The target was the putative monooxygenase YcnE from Acetobacteraceae.

Target sequence: MTEQPITVIATIRVRPDHEKAAIAAIHDCVKASRLEKTNISYQCHRDVSDPAVFVFVERWASPEALSEHETTPHFRAMADVFRTALAEPLHVRITREI

Starting nanobody, numbered sequentially along the chain: AVQLQASGGGFVQPGGSLRLSCAASGFTISEYTMGWFRQAPGKEREFVSYIERIDGKTYYEDSVKGRFTISRDNSKNTVYLQMNSLRAEDTATYYCAATRLLRLTLSTVDYWGQGTQVTVSS

Computed backbone of the complex, before any changes:
């Protein structure tokens, strides 16, 4: 079966008083996510115009890989921080190269 | 404003069937993993089923496998739960839920619907 990698673009808006906690959680999750066997790449970037906005750019070997990533301790730890640190629910696009 | 409107609950005898519906407004369900939880009085809310936003894969709690079927109709922006072979232990308030992630768990829910009551009694 042909492998079908996916690219995930996730956008968050962080509450001003939670920025330090959010950034720390992001750094830990990025480091651990890059060690997952099925992770191709994992980065988080701050928007150059809006300092409250961060964008995850992730590549995974398959949708199953992304599903497994969502069960990991590092993902769960970041999700726990995000429960209070985000101003709104995260926005996620799950895509394939055309 | 985001709303999830669950309906289709009611009274049914053991062995009977019900079909729950969850109509979404304020977002497009094809961008979300959609699913159902249930809560009996005095118990914790528990996972029942979800259908993934990618590829439409379905997942079920073990006690409902083979009896319940989740589906969605993107043209009606609605998700369904067909419940067959109902048992007394299925009696609960059923809640529709949505997440932008692939997995739907109590910790990942972005939006909850109001509940619809299902009562299975002879």
């Amino acid at each position: 079966m042909t492998e079908q990698p996916i690219t995930v673009i996730a956008t968050i808006r962080v509450r001003p008083d939670h920025e330090k906690a959010a950034i720390a959680a992001i750094h830990d999750c990025v480091k651990a996510s890059r060690l997952e066997k099925t992770n191709i790449s994992y980065q988080c970037h701050r928007d150059v115009s809006d300092p409250a906005v961060f964008v995850f750019v992730e590549r995974w070997a398959s949708p199953e890989a992304l599903s497994e990533h969502e069960t990991t301790p590092h993902f769960r730890a970041m999700a726990d921080v995000f429960r209070t640190a985000l101003a709104e629910p995260l926005h996620v696009r799950i895509t394939r190269e055309i | 404003a985001v709303q999830l409107q669950a309906s289709g609950g009611g009274f049914v005898q053991p062995g009977g069937s019900l079909r729950l519906s969850c109509a979404a407004s304020g977002f497009t369900i094809s961008e979300y993993t959609m699913g159902w939880f249930r809560q009996a009085p005095g118990k914790e809310r528990e996972f029942v089923s979800y259908i993934e936003r990618i590829d439409g894969k379905t997942y079920y709690e073990d006690s409902v496998k083979g009896r319940f079927t989740i589906s969605r109709d993107n043209s009606k922006n609605t998700v369904y739960l067909q419940m067959n072979s109902l048992r007394a232990e299925d009696t609960a308030t059923y809640y529709c839920a949505a997440t932008r992630l692939l997995r739907l768990t109590l910790s990942t829910v972005d939006y909850w619907g109001q509940g619809t009551q299902v009562t299975v009694s002879s």

All structures and outcomes here are computed predictions, untested by experiment.

The first step, K57→E, reversed the charge of a binder CDR2 lysine that formed a salt bridge with target E64. Introduced into the starting design, it produced a predicted loss in binding. The variant could not be placed on the target with confidence, plausibly because attraction to E64 had become repulsion. The start remained the running best.

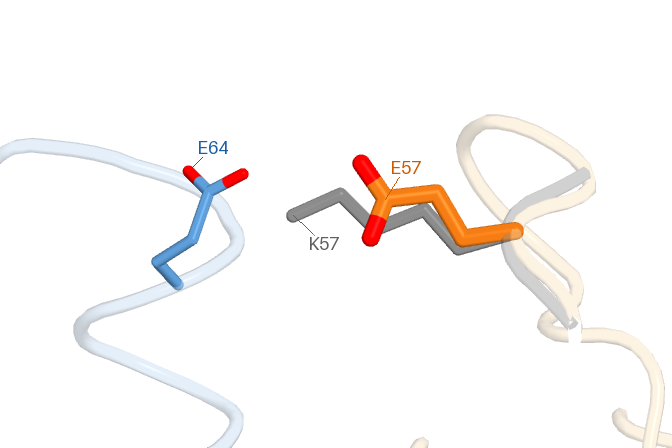
K57→E laid onto the earlier design's pose near target E64, with the old side chain gray, the new one orange and target residues blue. Only one of the repeated predictions is pictured each time, with dashes for its possible hydrogen bonds; the discussion ignores those that don't recur across predictions.

E52→R replaced a CDR2 glutamate that had no lasting contact with the target. The predicted outcome was a gain of affinity. The arginine formed a salt bridge with target E64, and binder L102 picked up contact with target P63. Trading an acid for a base probably improved the charge match around E64. The change entered the running best.

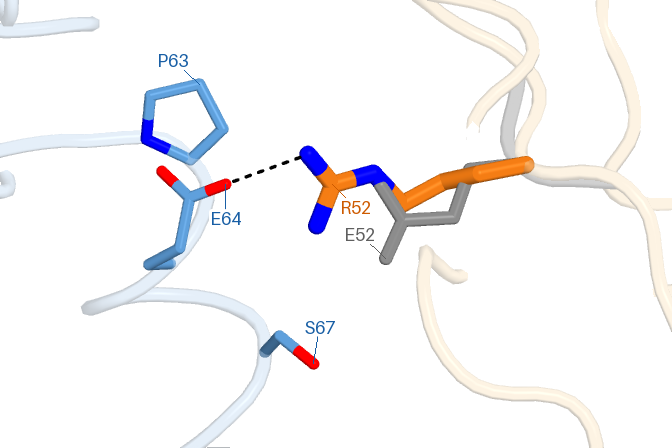
E52→R, with target P63, E64 and S67.

I54→R changed a CDR2 isoleucine that rested against target P63 and I94. In this binder, it sharply reduced predicted binding. No reliable pose emerged, but a long, charged side chain would likely suit that nonpolar patch poorly. I54 stayed.

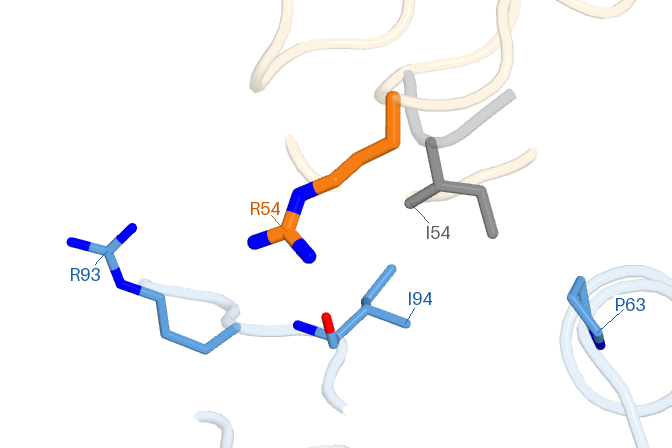
I54→R laid onto the earlier design's pose, with target P63, R93 and I94.

In CDR3, L101→Y enlarged a leucine that lay against target E70 and F75. Relative to the running best, it made the nanobody a roughly equivalent binder in the predictions. Tyrosine kept both contacts and reached target L90, while binder T108 met target F75. The site appeared to accommodate a ring without rewarding it, and leucine was retained.

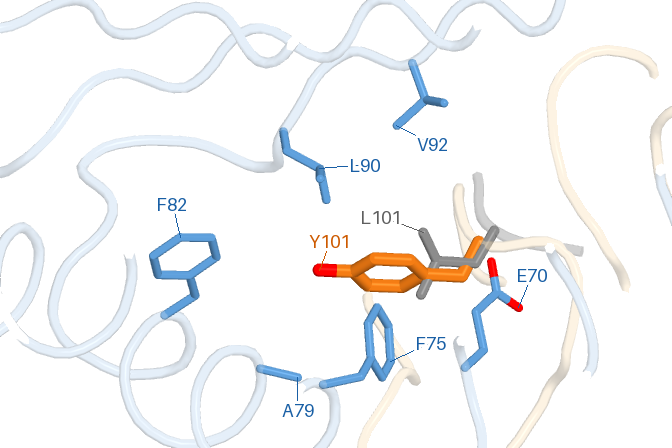
L101→Y, with target E70, F75, A79, F82, L90 and V92.

R103→Q altered a CDR3 arginine that hydrogen-bonded to the side chain and backbone of target S67, touched E70 and T71, and bonded to E70 through its own backbone. So edited, the binder was expected to bind less strongly. Only the backbone bond to E70 survived, suggesting that the shorter, neutral glutamine could not cover this stretch of helix as arginine did. R103 was kept.

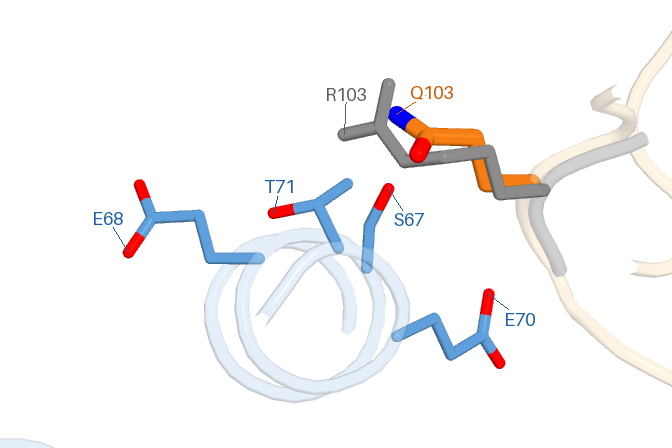
R103→Q, with target S67, E68, E70 and T71.

T108→D put an acid in place of a CDR3 threonine with no steady partner on the target. The modelled interaction benefited. The aspartate formed a salt bridge with target R76, and binder S107 gained a hydrogen bond to the same arginine. The negative charge probably anchored this part of the loop to a basic spot on the helix. It joined E52→R in the running best.

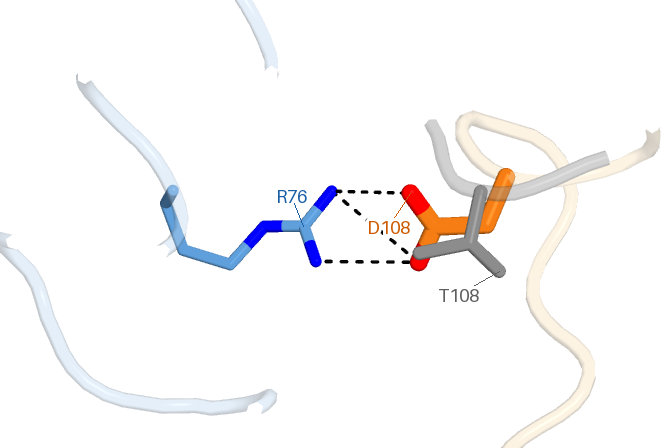
T108→D, with target R76.

L102→G removed a CDR3 side chain nestled among target P63, L66, S67 and I94, at a position whose backbone hydrogen-bonded to target E70. Introduced into the running best, it produced a large loss in computed binding. The variant's placement was uncertain. Glycine presumably left a mostly nonpolar hollow unfilled and may have loosened the loop, and the change was dropped.

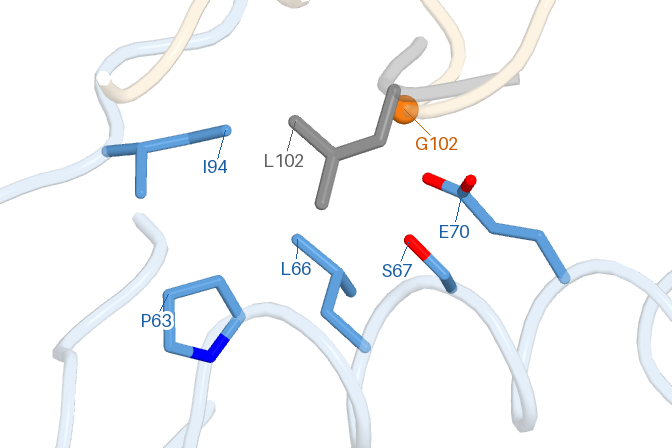
L102→G, with target P63, L66, S67, E70 and I94.

R53→F replaced a CDR2 arginine that hydrogen-bonded to the backbone of target V92 and leaned on I94 in the same strand. The prediction was a large loss of affinity. Phenylalanine still touched I94, but its ring could not supply the hydrogen bond, which likely accounted for part of the loss. R53 remained.

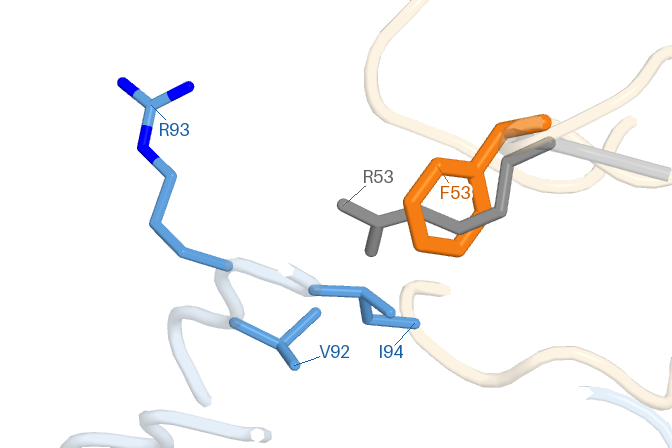
R53→F, with target V92, R93 and I94.

R100→S shortened a CDR3 arginine that lay along target H91 and V92. In this binder, the change boosted predicted binding. Serine kept the V92 contact and hydrogen-bonded to the backbone of target L90, while binder D110 and Y111 came into contact with target P89. A small polar residue may have let the loop settle closer to the start of the strand. The change was carried forward with E52→R/T108→D.

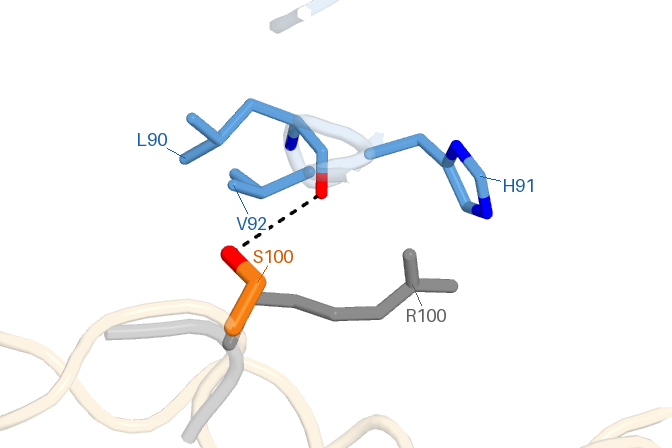
R100→S, with target L90, H91 and V92.

In CDR1, Y32→R exchanged a tyrosine that only grazed target H91. Relative to the running best, the variant was predicted to be about as good a binder. The arginine found no lasting partner, so this peripheral position seemed to contribute little with either residue. The change was not adopted.

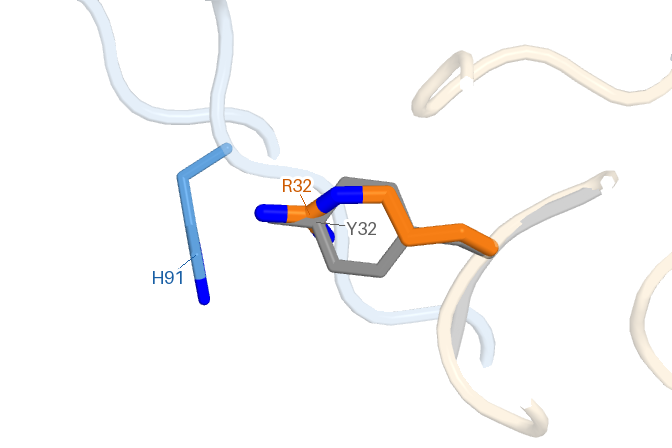
Y32→R, with target H91.

L102→D put a charge where the CDR3 leucine contacted target P63, L66, S67 and I94 and made its backbone bond to E70. With this change, the binder was expected to bind far less strongly. Aspartate held only the S67 contact and the backbone bond. Binder S100 shifted its packing from target V92 to L90, and binder S107 lost its bond to target R76. Burying a carboxylate among nonpolar groups was probably costly and appeared to disturb the wider loop. Leucine stayed.

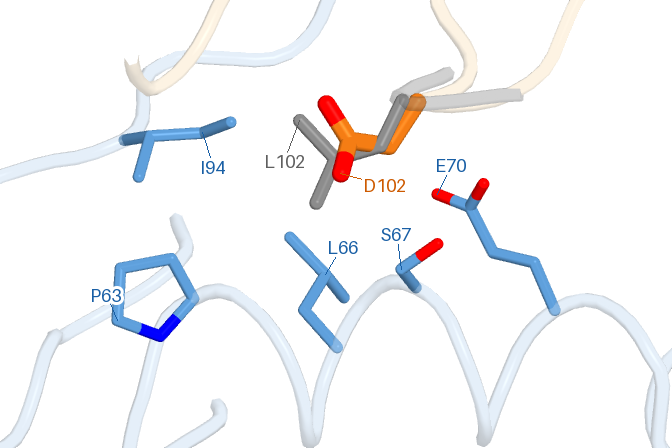
L102→D, with target P63, L66, S67, E70 and I94.

I29→V trimmed a CDR1 isoleucine that made no consistent contact with the target. The modelled interaction was essentially unaffected. Valine made no such contact either, as might be expected of a conservative swap away from the interface, and the running best kept I29.

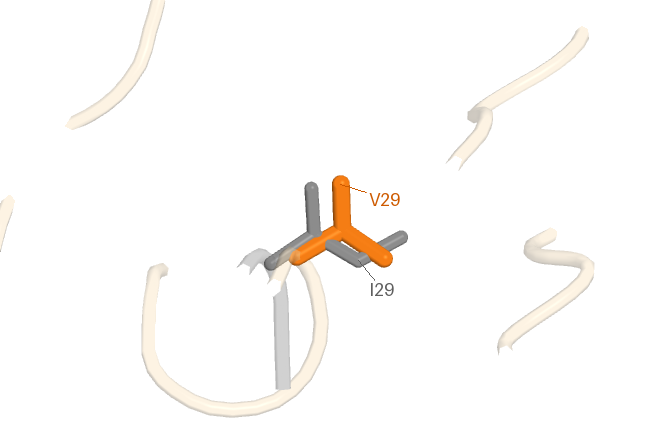
I29→V, with no target residue near enough to draw.

L101→N introduced a polar side chain where the CDR3 leucine met target E70 and F75. Placed in the running best, it produced a loss in predicted binding. Asparagine still touched E70 but no longer F75. Since tyrosine had preserved the F75 contact and was tolerated, the position seemed to need nonpolar surface against that ring. The change was set aside.

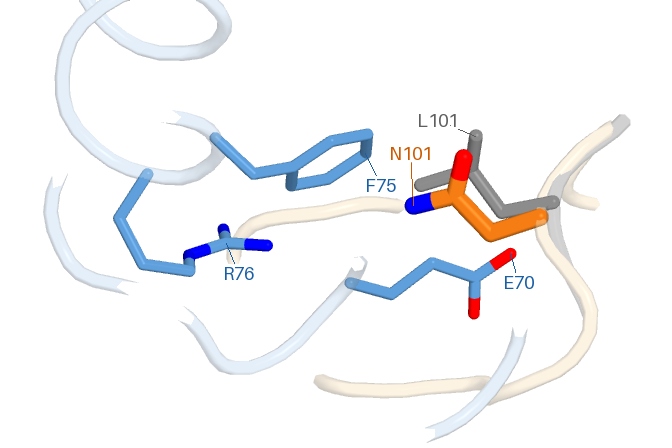
L101→N, with target E70, F75 and R76.

R53→I swapped in a branched hydrophobic residue for the CDR2 arginine that bonded to the backbone of target V92 and touched I94. Predicted affinity fell, and R53 was retained. Isoleucine lost the hydrogen bond and merely brushed I94. Both replacements at this position thus pointed to the value of that bond, although the contacts did not explain why phenylalanine had cost more.

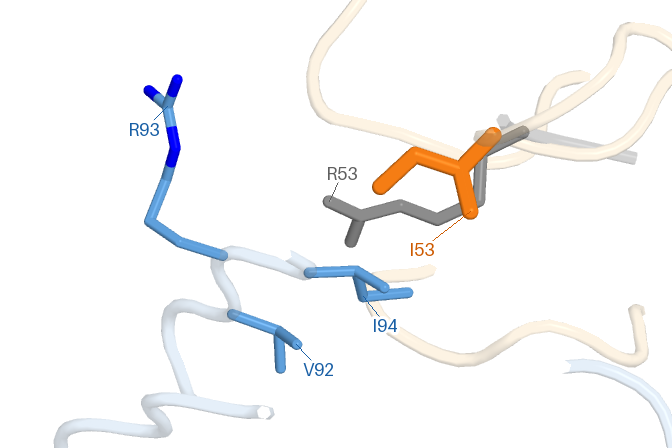
R53→I, with target V92, R93 and I94.

L102→G was tried again, now with R100→S present; the leucine still contacted target P63, L66, S67 and I94, with its backbone bonded to E70. In this binder too, the change greatly reduced computed binding. Glycine kept the backbone bond, and binder D108 gained a salt bridge with target R83, but these apparently could not make up for the missing side chain. The running best was unchanged.

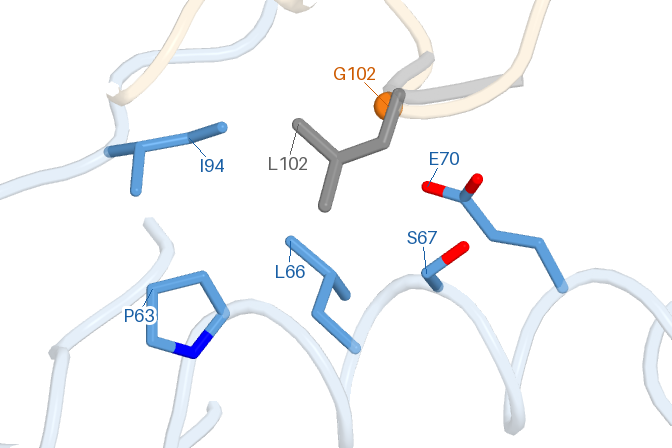
L102→G, with target P63, L66, S67, E70 and I94.

R52→L replaced the CDR2 arginine introduced earlier, which formed a salt bridge with target E64. The predicted interaction suffered. Leucine made no stable contact, and binder L102 lost touch with target P63, undoing both contacts gained with E52→R. This suggested that the arginine itself contributed, beyond any benefit from removing the original glutamate. R52 was kept.

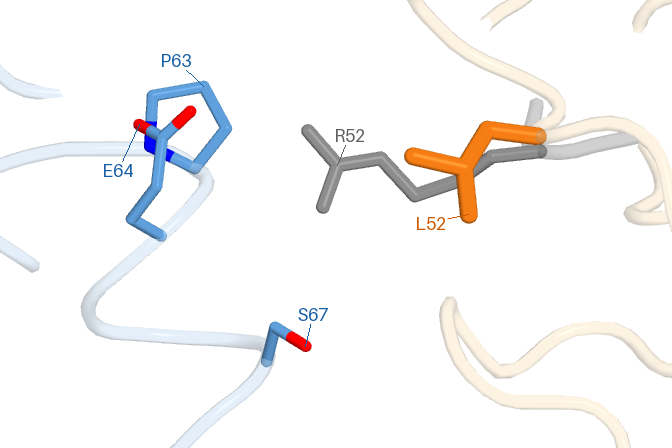
R52→L, with target P63, E64 and S67.

The best design overall was E52→R/R100→S/T108→D. It was predicted to bind far better than the start, and its interface was modelled with confidence.

Its sequence: AVQLQASGGGFVQPGGSLRLSCAASGFTISEYTMGWFRQAPGKEREFVSYIRRIDGKTYYEDSVKGRFTISRDNSKNTVYLQMNSLRAEDTATYYCAATSLLRLTLSDVDYWGQGTQVTVSS

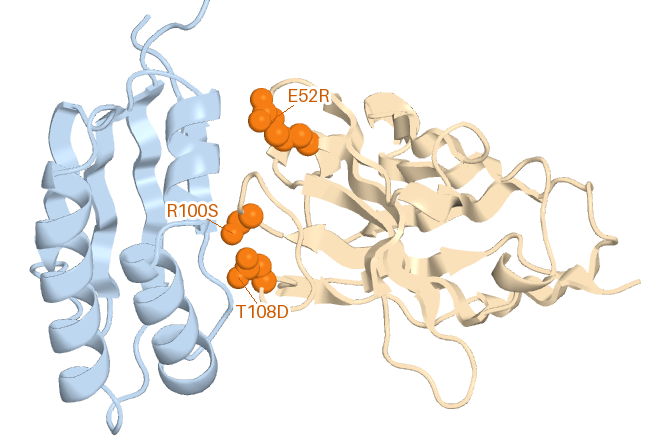
The whole final complex, with the target pale blue, the binder pale orange and the side chains that differ from the start as orange spheres.

For this target, the predictions favored a nonpolar center built on binder L102 against target P63, L66, S67 and I94, with binder I54 also covering P63 and I94. Binder position 101 needed a side chain able to lie against target F75, and leucine and tyrosine served about equally.

Around that center, they favored matched charges and specific hydrogen bonds: basic residues at binder 52 and 57 facing target E64, an acid at binder 108 facing target R76, arginine at binder 53 for the target's V92 backbone, and arginine at binder 103 for target S67. At binder 100, a small serine bonding to the target's L90 backbone was preferred to arginine. The changes at binder 29 and 32 mattered little. Binder E31 paired with target R93, and binder D55 sat near the like charge of target E64, but neither was varied, so their importance remained open.

The predictions weighed most heavily against glycine or aspartate at binder 102, arginine at 54 and phenylalanine at 53. They also disfavored an acid at 57, leucine at 52, isoleucine at 53, asparagine at 101 and glutamine at 103.